The target is a CheW-like domain-containing protein from Halomonas.

Target sequence: MATVALVAFEVGSTPYALDARFVHTMAHTPNVSRQIRANALLMAPAVGRLPSHWLTLKDAHGAWQLGVAGNVHLTTLAATQLHPLPPLLKARTHPALCGIGWREDQTPCLLLDGAKLAYPEALTWLSSSDLTAEP

Starting nanobody, numbered sequentially along the chain: QVQLQESGGGLVQAGGSLRLSCAASGNTSSIGKIGWYRQAPGKEREFVAGIEGRSTKYADSVKGRFTISRDNAKNTVYLQMNSLKPEDTAVYYCAAVLRETGDIYWGQGTQVTVSS

All structures and binding effects described here come from prediction, not experiment.

## Mutant 1

Problem: What does K33R/I34V/D103R do to the binder's CDR1 and CDR3?

Solution: It is predicted to bind worse, with no reliable pose. In the incumbent, K33 hydrogen-bonds to the backbone of target W125, I34 only grazes that residue, and D103 forms a salt bridge with target R37. Arginine at 103 could repel R37, though no mutation is isolated.

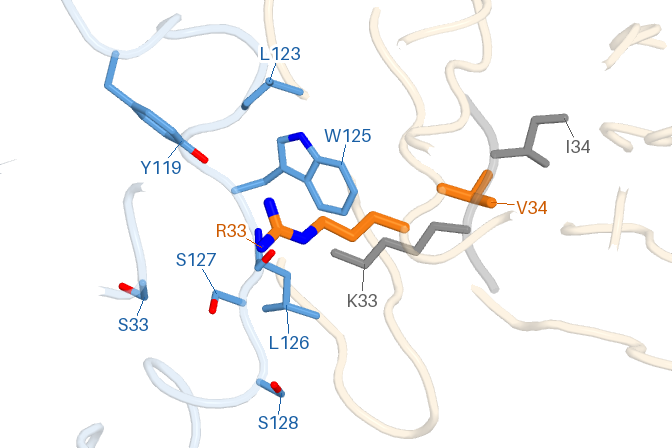
K33R and I34V near target W125 and L126, with old side chains gray, new ones orange and target residues blue. Dashes in these pictures mark polar contacts in a single prediction; only those that persist from model to model count as bonds in the text.

## Mutant 2

Problem: Do larger aromatics in CDR1 and CDR3, I34Y/V97W, help?

Solution: Predicted affinity is essentially unchanged, so the incumbent stays. Y34 still only brushes target W125, and W97 rests on target L126 as valine did. Binder K33 adds a hydrogen bond to target S128's backbone, without evident benefit.

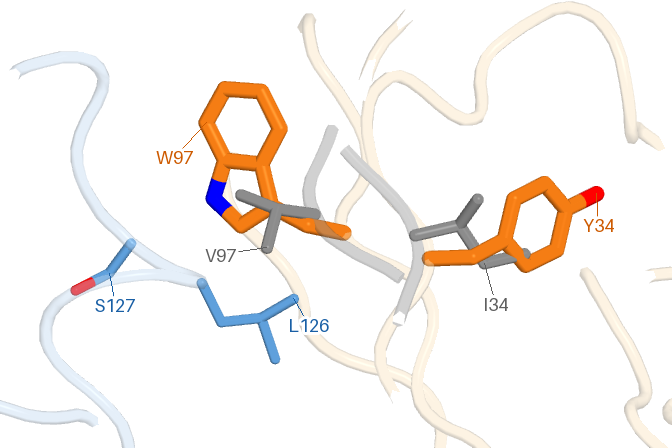
V97W and I34Y with target L126 and S127.

## Mutant 3

Problem: How does CDR3 respond to A95S/V97K/Y105F?

Solution: The combination is computed to be unfavorable, and its pose is uncertain. Binder A95 and V97 lay against target L126, and Y105 against target A46. Polar groups beside the leucine may be costly.

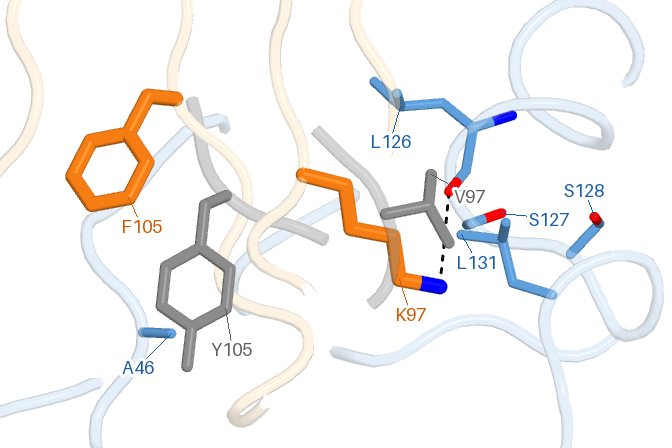
V97K and Y105F with target A46 and L126.

## Mutant 4

Problem: What happens with K57Y alone, in CDR2?

Solution: Predicted affinity falls. Binder K57 packed against target W125, which a tyrosine could plausibly do too, but no dependable pose emerges. The contacts do not explain the loss.

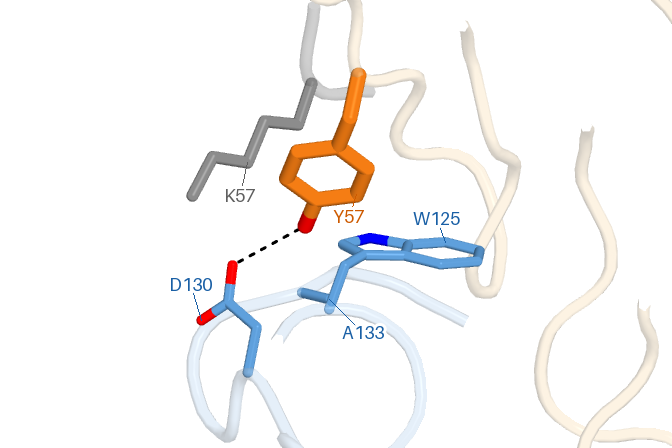
K57Y with target W125, D130 and A133.

## Mutant 5

Problem: What follows from G35D/V97I/T101N, in CDR1 and CDR3?

Solution: The mutant is predicted to destabilize the complex and cannot be placed reliably. Binder G35 lay just within reach of target W125, V97 on target L126, and T101 at the edge of target R37. Burying an aspartate near the tryptophan is one possible cause.

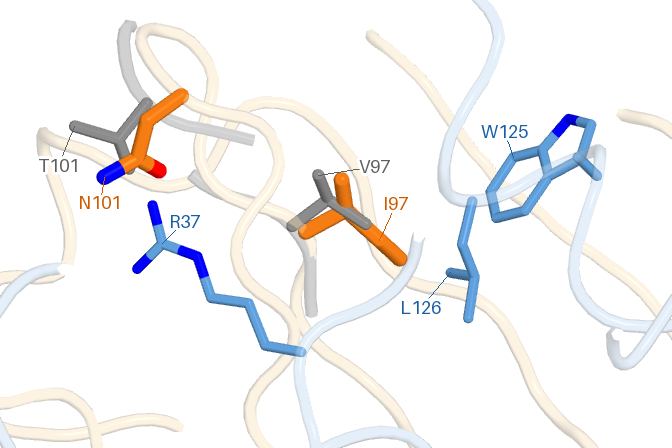
T101N and V97I, overlaid on the incumbent's pose, with target R37, W125 and L126.

## Mutant 6

Problem: Two binder lysines, in CDR1 and CDR2, change in K33R/K57G. With what result?

Solution: It is predicted to bind worse, without a trustworthy pose. Both lysines touched target W125. Glycine gives up side-chain packing, and arginine may fit K33's backbone hydrogen bond poorly; either could be responsible.

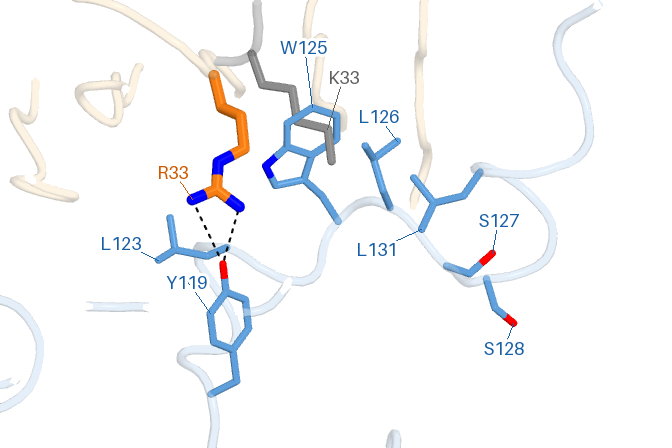
K33R with target W125, L126 and L131.

## Mutant 7

Problem: How does V97G/T101S/G102D, all in CDR3, fare?

Solution: Predicted affinity rises sharply, and this becomes the incumbent. Binder G102 had no steady contact, but D102 forms a salt bridge with target R37, against which binder D103 now also packs. G97 largely lets go of target L126, and S101 stays marginal. In the framework, Q39 gains a hydrogen bond to target T93's backbone, and V91 meets target R92. The new charge pair is an appealing explanation, although the mutations are not separated.

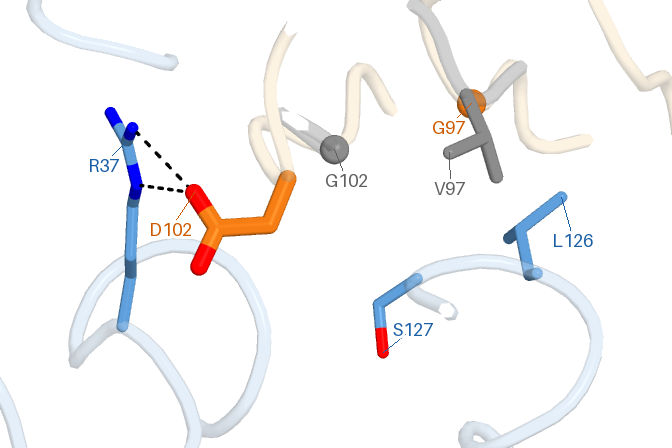
G102D and V97G with target R37, L126 and S127.

## Mutant 8

Problem: What is the effect of G50P/E52R/D102N, across CDR2 and CDR3?

Solution: It is computed to be strongly unfavorable. From slight contacts, P50 comes to pack on target W125 and P135, and R52 to hydrogen-bond with target L131's backbone. However, neutral N102 loses the salt bridge to target R37, binder K57 leaves W125, and binder I104 loses its backbone bond to target N39. These losses apparently outweigh the gains.

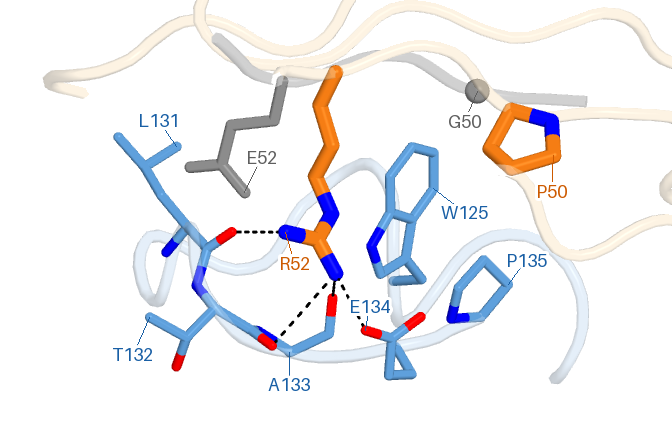
E52R and G50P with target W125, L131 and P135.

## Mutant 9

Problem: What about G35A/R54L/K57Y, in CDR1 and CDR2?

Solution: This mutant is predicted to bind far worse, and no pose is convincing. Binder G35 skimmed target W125 and L126, R54 had no lasting contact, and K57 lay on W125. Those contacts identify no culprit.

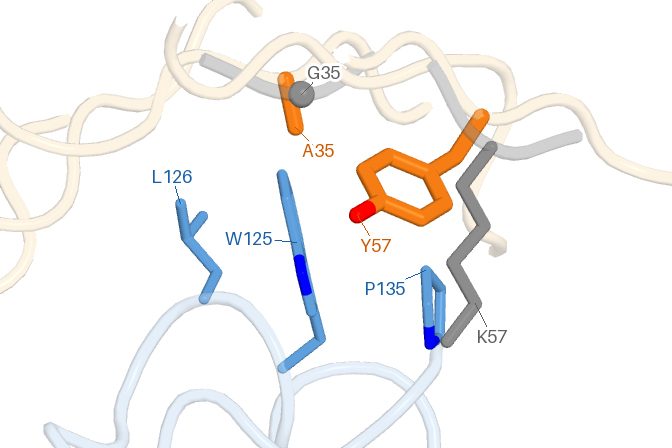
K57Y and G35A with target W125, L126 and P135.

## Mutant 10

Problem: Does E52Q/A95D/G97H suit CDR2 and CDR3?

Solution: Predicted affinity falls steeply, leaving the pose unresolved. Binder E52 lightly touched target W125, as A95 and G97 did target L126. A charge at 95 may be poorly tolerated beside that hydrophobic residue.

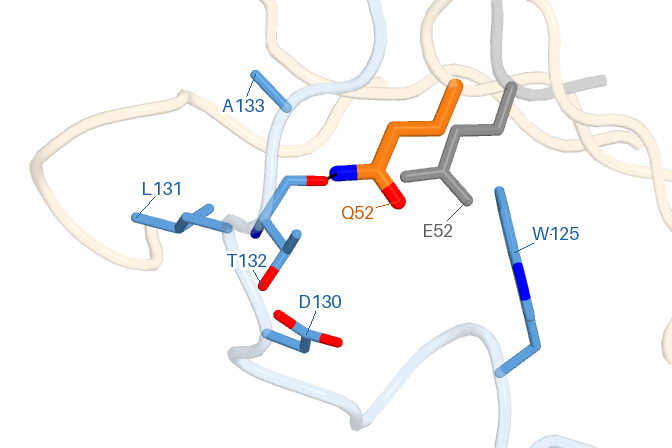
E52Q with target W125, D130 and L131.

## Mutant 11

Problem: How does the CDR2 pair G53R/K57Y compare with the incumbent?

Solution: Computed binding is about the same, and the incumbent stays. R53, like the glycine, finds no steady partner. Y57 keeps lysine's contact with target W125 and extends to target E134 and P135, while binder F47 also reaches P135. More contact brings no clear gain here.

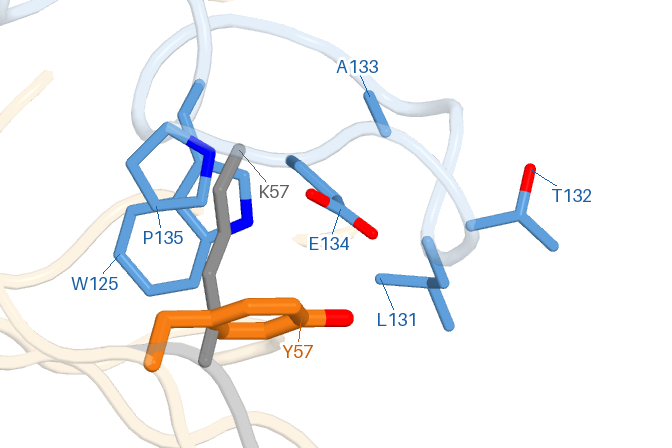
K57Y with target W125, E134 and P135.

## Mutant 12

Problem: What if the CDR2 pair is E52S/K57Y?

Solution: It is predicted to stabilize the complex and becomes the incumbent. Y57 again spans target W125, E134 and P135. S52 hydrogen-bonds to target L131's backbone, where glutamate only skimmed W125, and binder K33 gains a bond to target D130's backbone. Glutamate sat near acidic D130 in the starting design, so serine may also relieve repulsion. Comparison with mutant 11 suggests that E52S matters, though it is never tried alone.

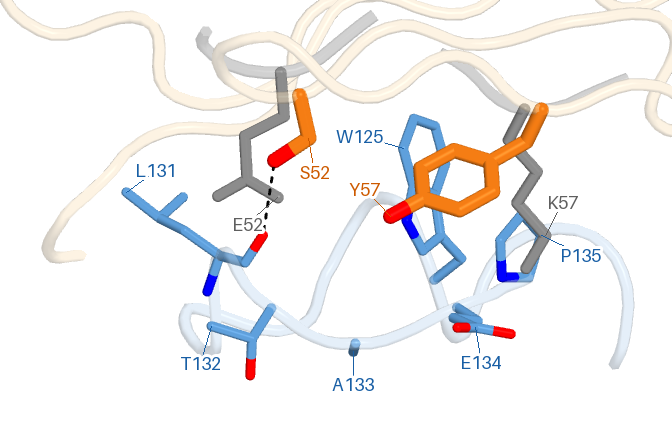
K57Y and E52S with target W125, L131, E134 and P135.

## Mutant 13

Problem: What does a single added methyl group in CDR1, G35A, do?

Solution: The mutation is computed to be favorable and is carried forward. Like glycine, A35 only grazes target W125 and L126, but binder S52 now packs on W125. Alanine may steady the strand or fill a small gap. It was also in mutant 9, whose result evidently did not reflect its effect in this setting.

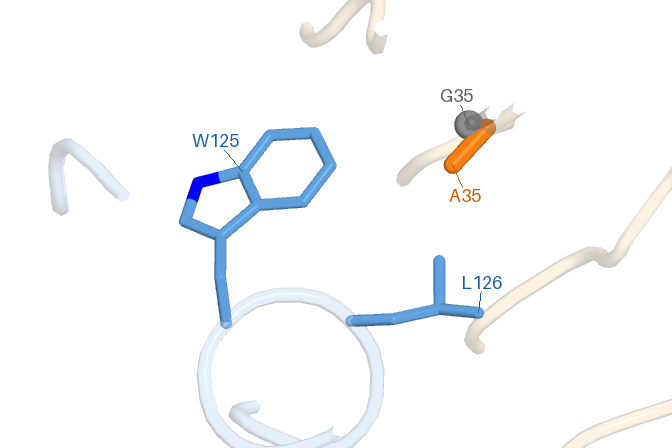
G35A with target W125 and L126.

## Mutant 14

Problem: How does S101I/I104L in CDR3 perform?

Solution: It is predicted to bind worse. Position 101 remains peripheral. L104 retains target A40, L126 and S127 but loses isoleucine's contact with target L123 and its backbone bond to target N39. Binder D102 trades its salt bridge with target R37 for hydrogen bonds to target S129, seemingly a poor exchange.

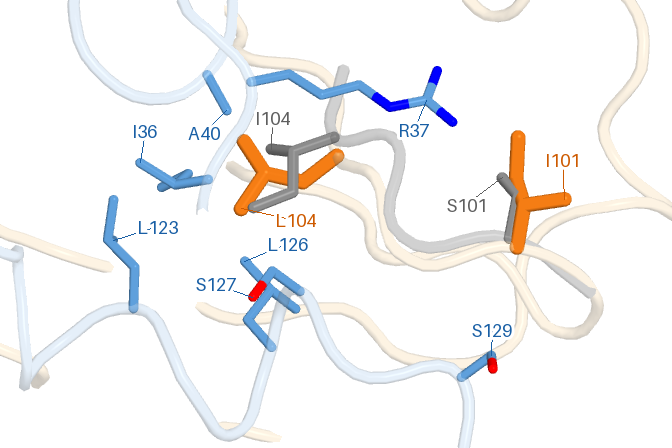
I104L and S101I with target R37, A40, L123 and L126.

## Mutant 15

Problem: Can glutamine stand in for lysine in CDR1, as K33Q?

Solution: Predicted affinity falls sharply. K33 hydrogen-bonded to the backbones of target W125, S128 and D130; Q33 bonds to that of target L126 instead. Binder S52 also loses its bond to target L131, and Y57 its contact with target E134. Lysine's long, charged side chain probably organizes this stretch of the target.

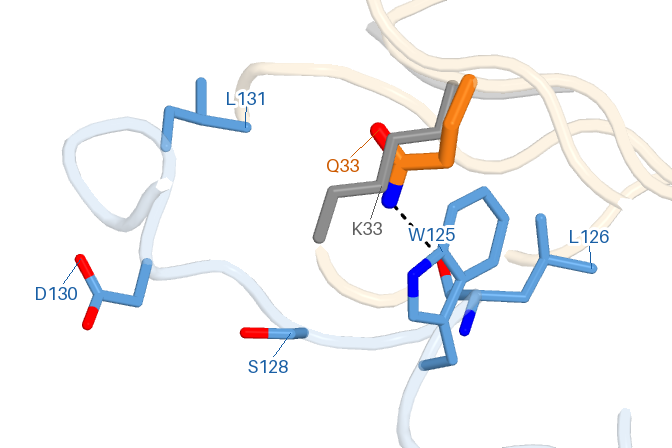
K33Q with target W125, L126, S128 and D130.

## What the predictions favor

The best design is mutant 13, carrying G35A/E52S/K57Y/V97G/T101S/G102D. It is predicted to bind far better than the start, with a confidently modelled interface.

Final sequence: QVQLQESGGGLVQAGGSLRLSCAASGNTSSIGKIAWYRQAPGKEREFVAGISGRSTYYADSVKGRFTISRDNAKNTVYLQMNSLKPEDTAVYYCAAGLRESDDIYWGQGTQVTVSS

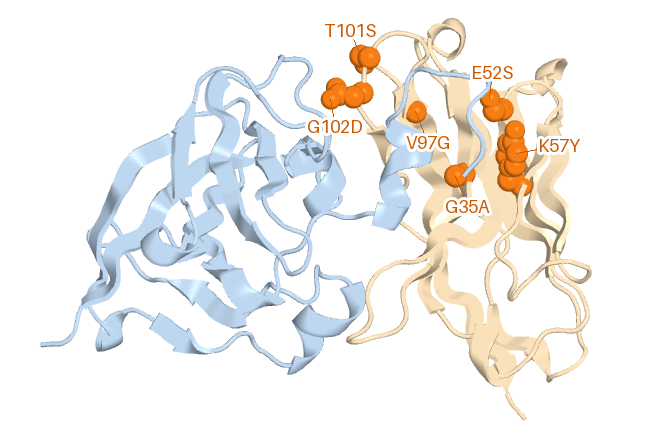
The final complex, target pale blue and binder pale orange, with side chains that differ from the start as orange spheres.

The predictions favor hydrophobic cover for target M43, L123, W125 and L126, supplied by binder Y37, F47, Y93, I104 and W106. Framework Y37, R45 and W106 also hydrogen-bond to the target backbone, though none was varied.

Around this core, they favor lysine at binder position 33 for the target's backbone carbonyls, alanine at 35, and aspartates at 102 and 103 for target R37. A small polar serine at 52, paired with tyrosine at 57, suits the stretch from target L131 to P135.

Avoid replacing K33, the clearest single lesson. Evidence from combined mutations also argues against disrupting the R37 salt bridges, altering I104, or placing charges at binder positions 35, 95 or 97, beside target W125 and L126.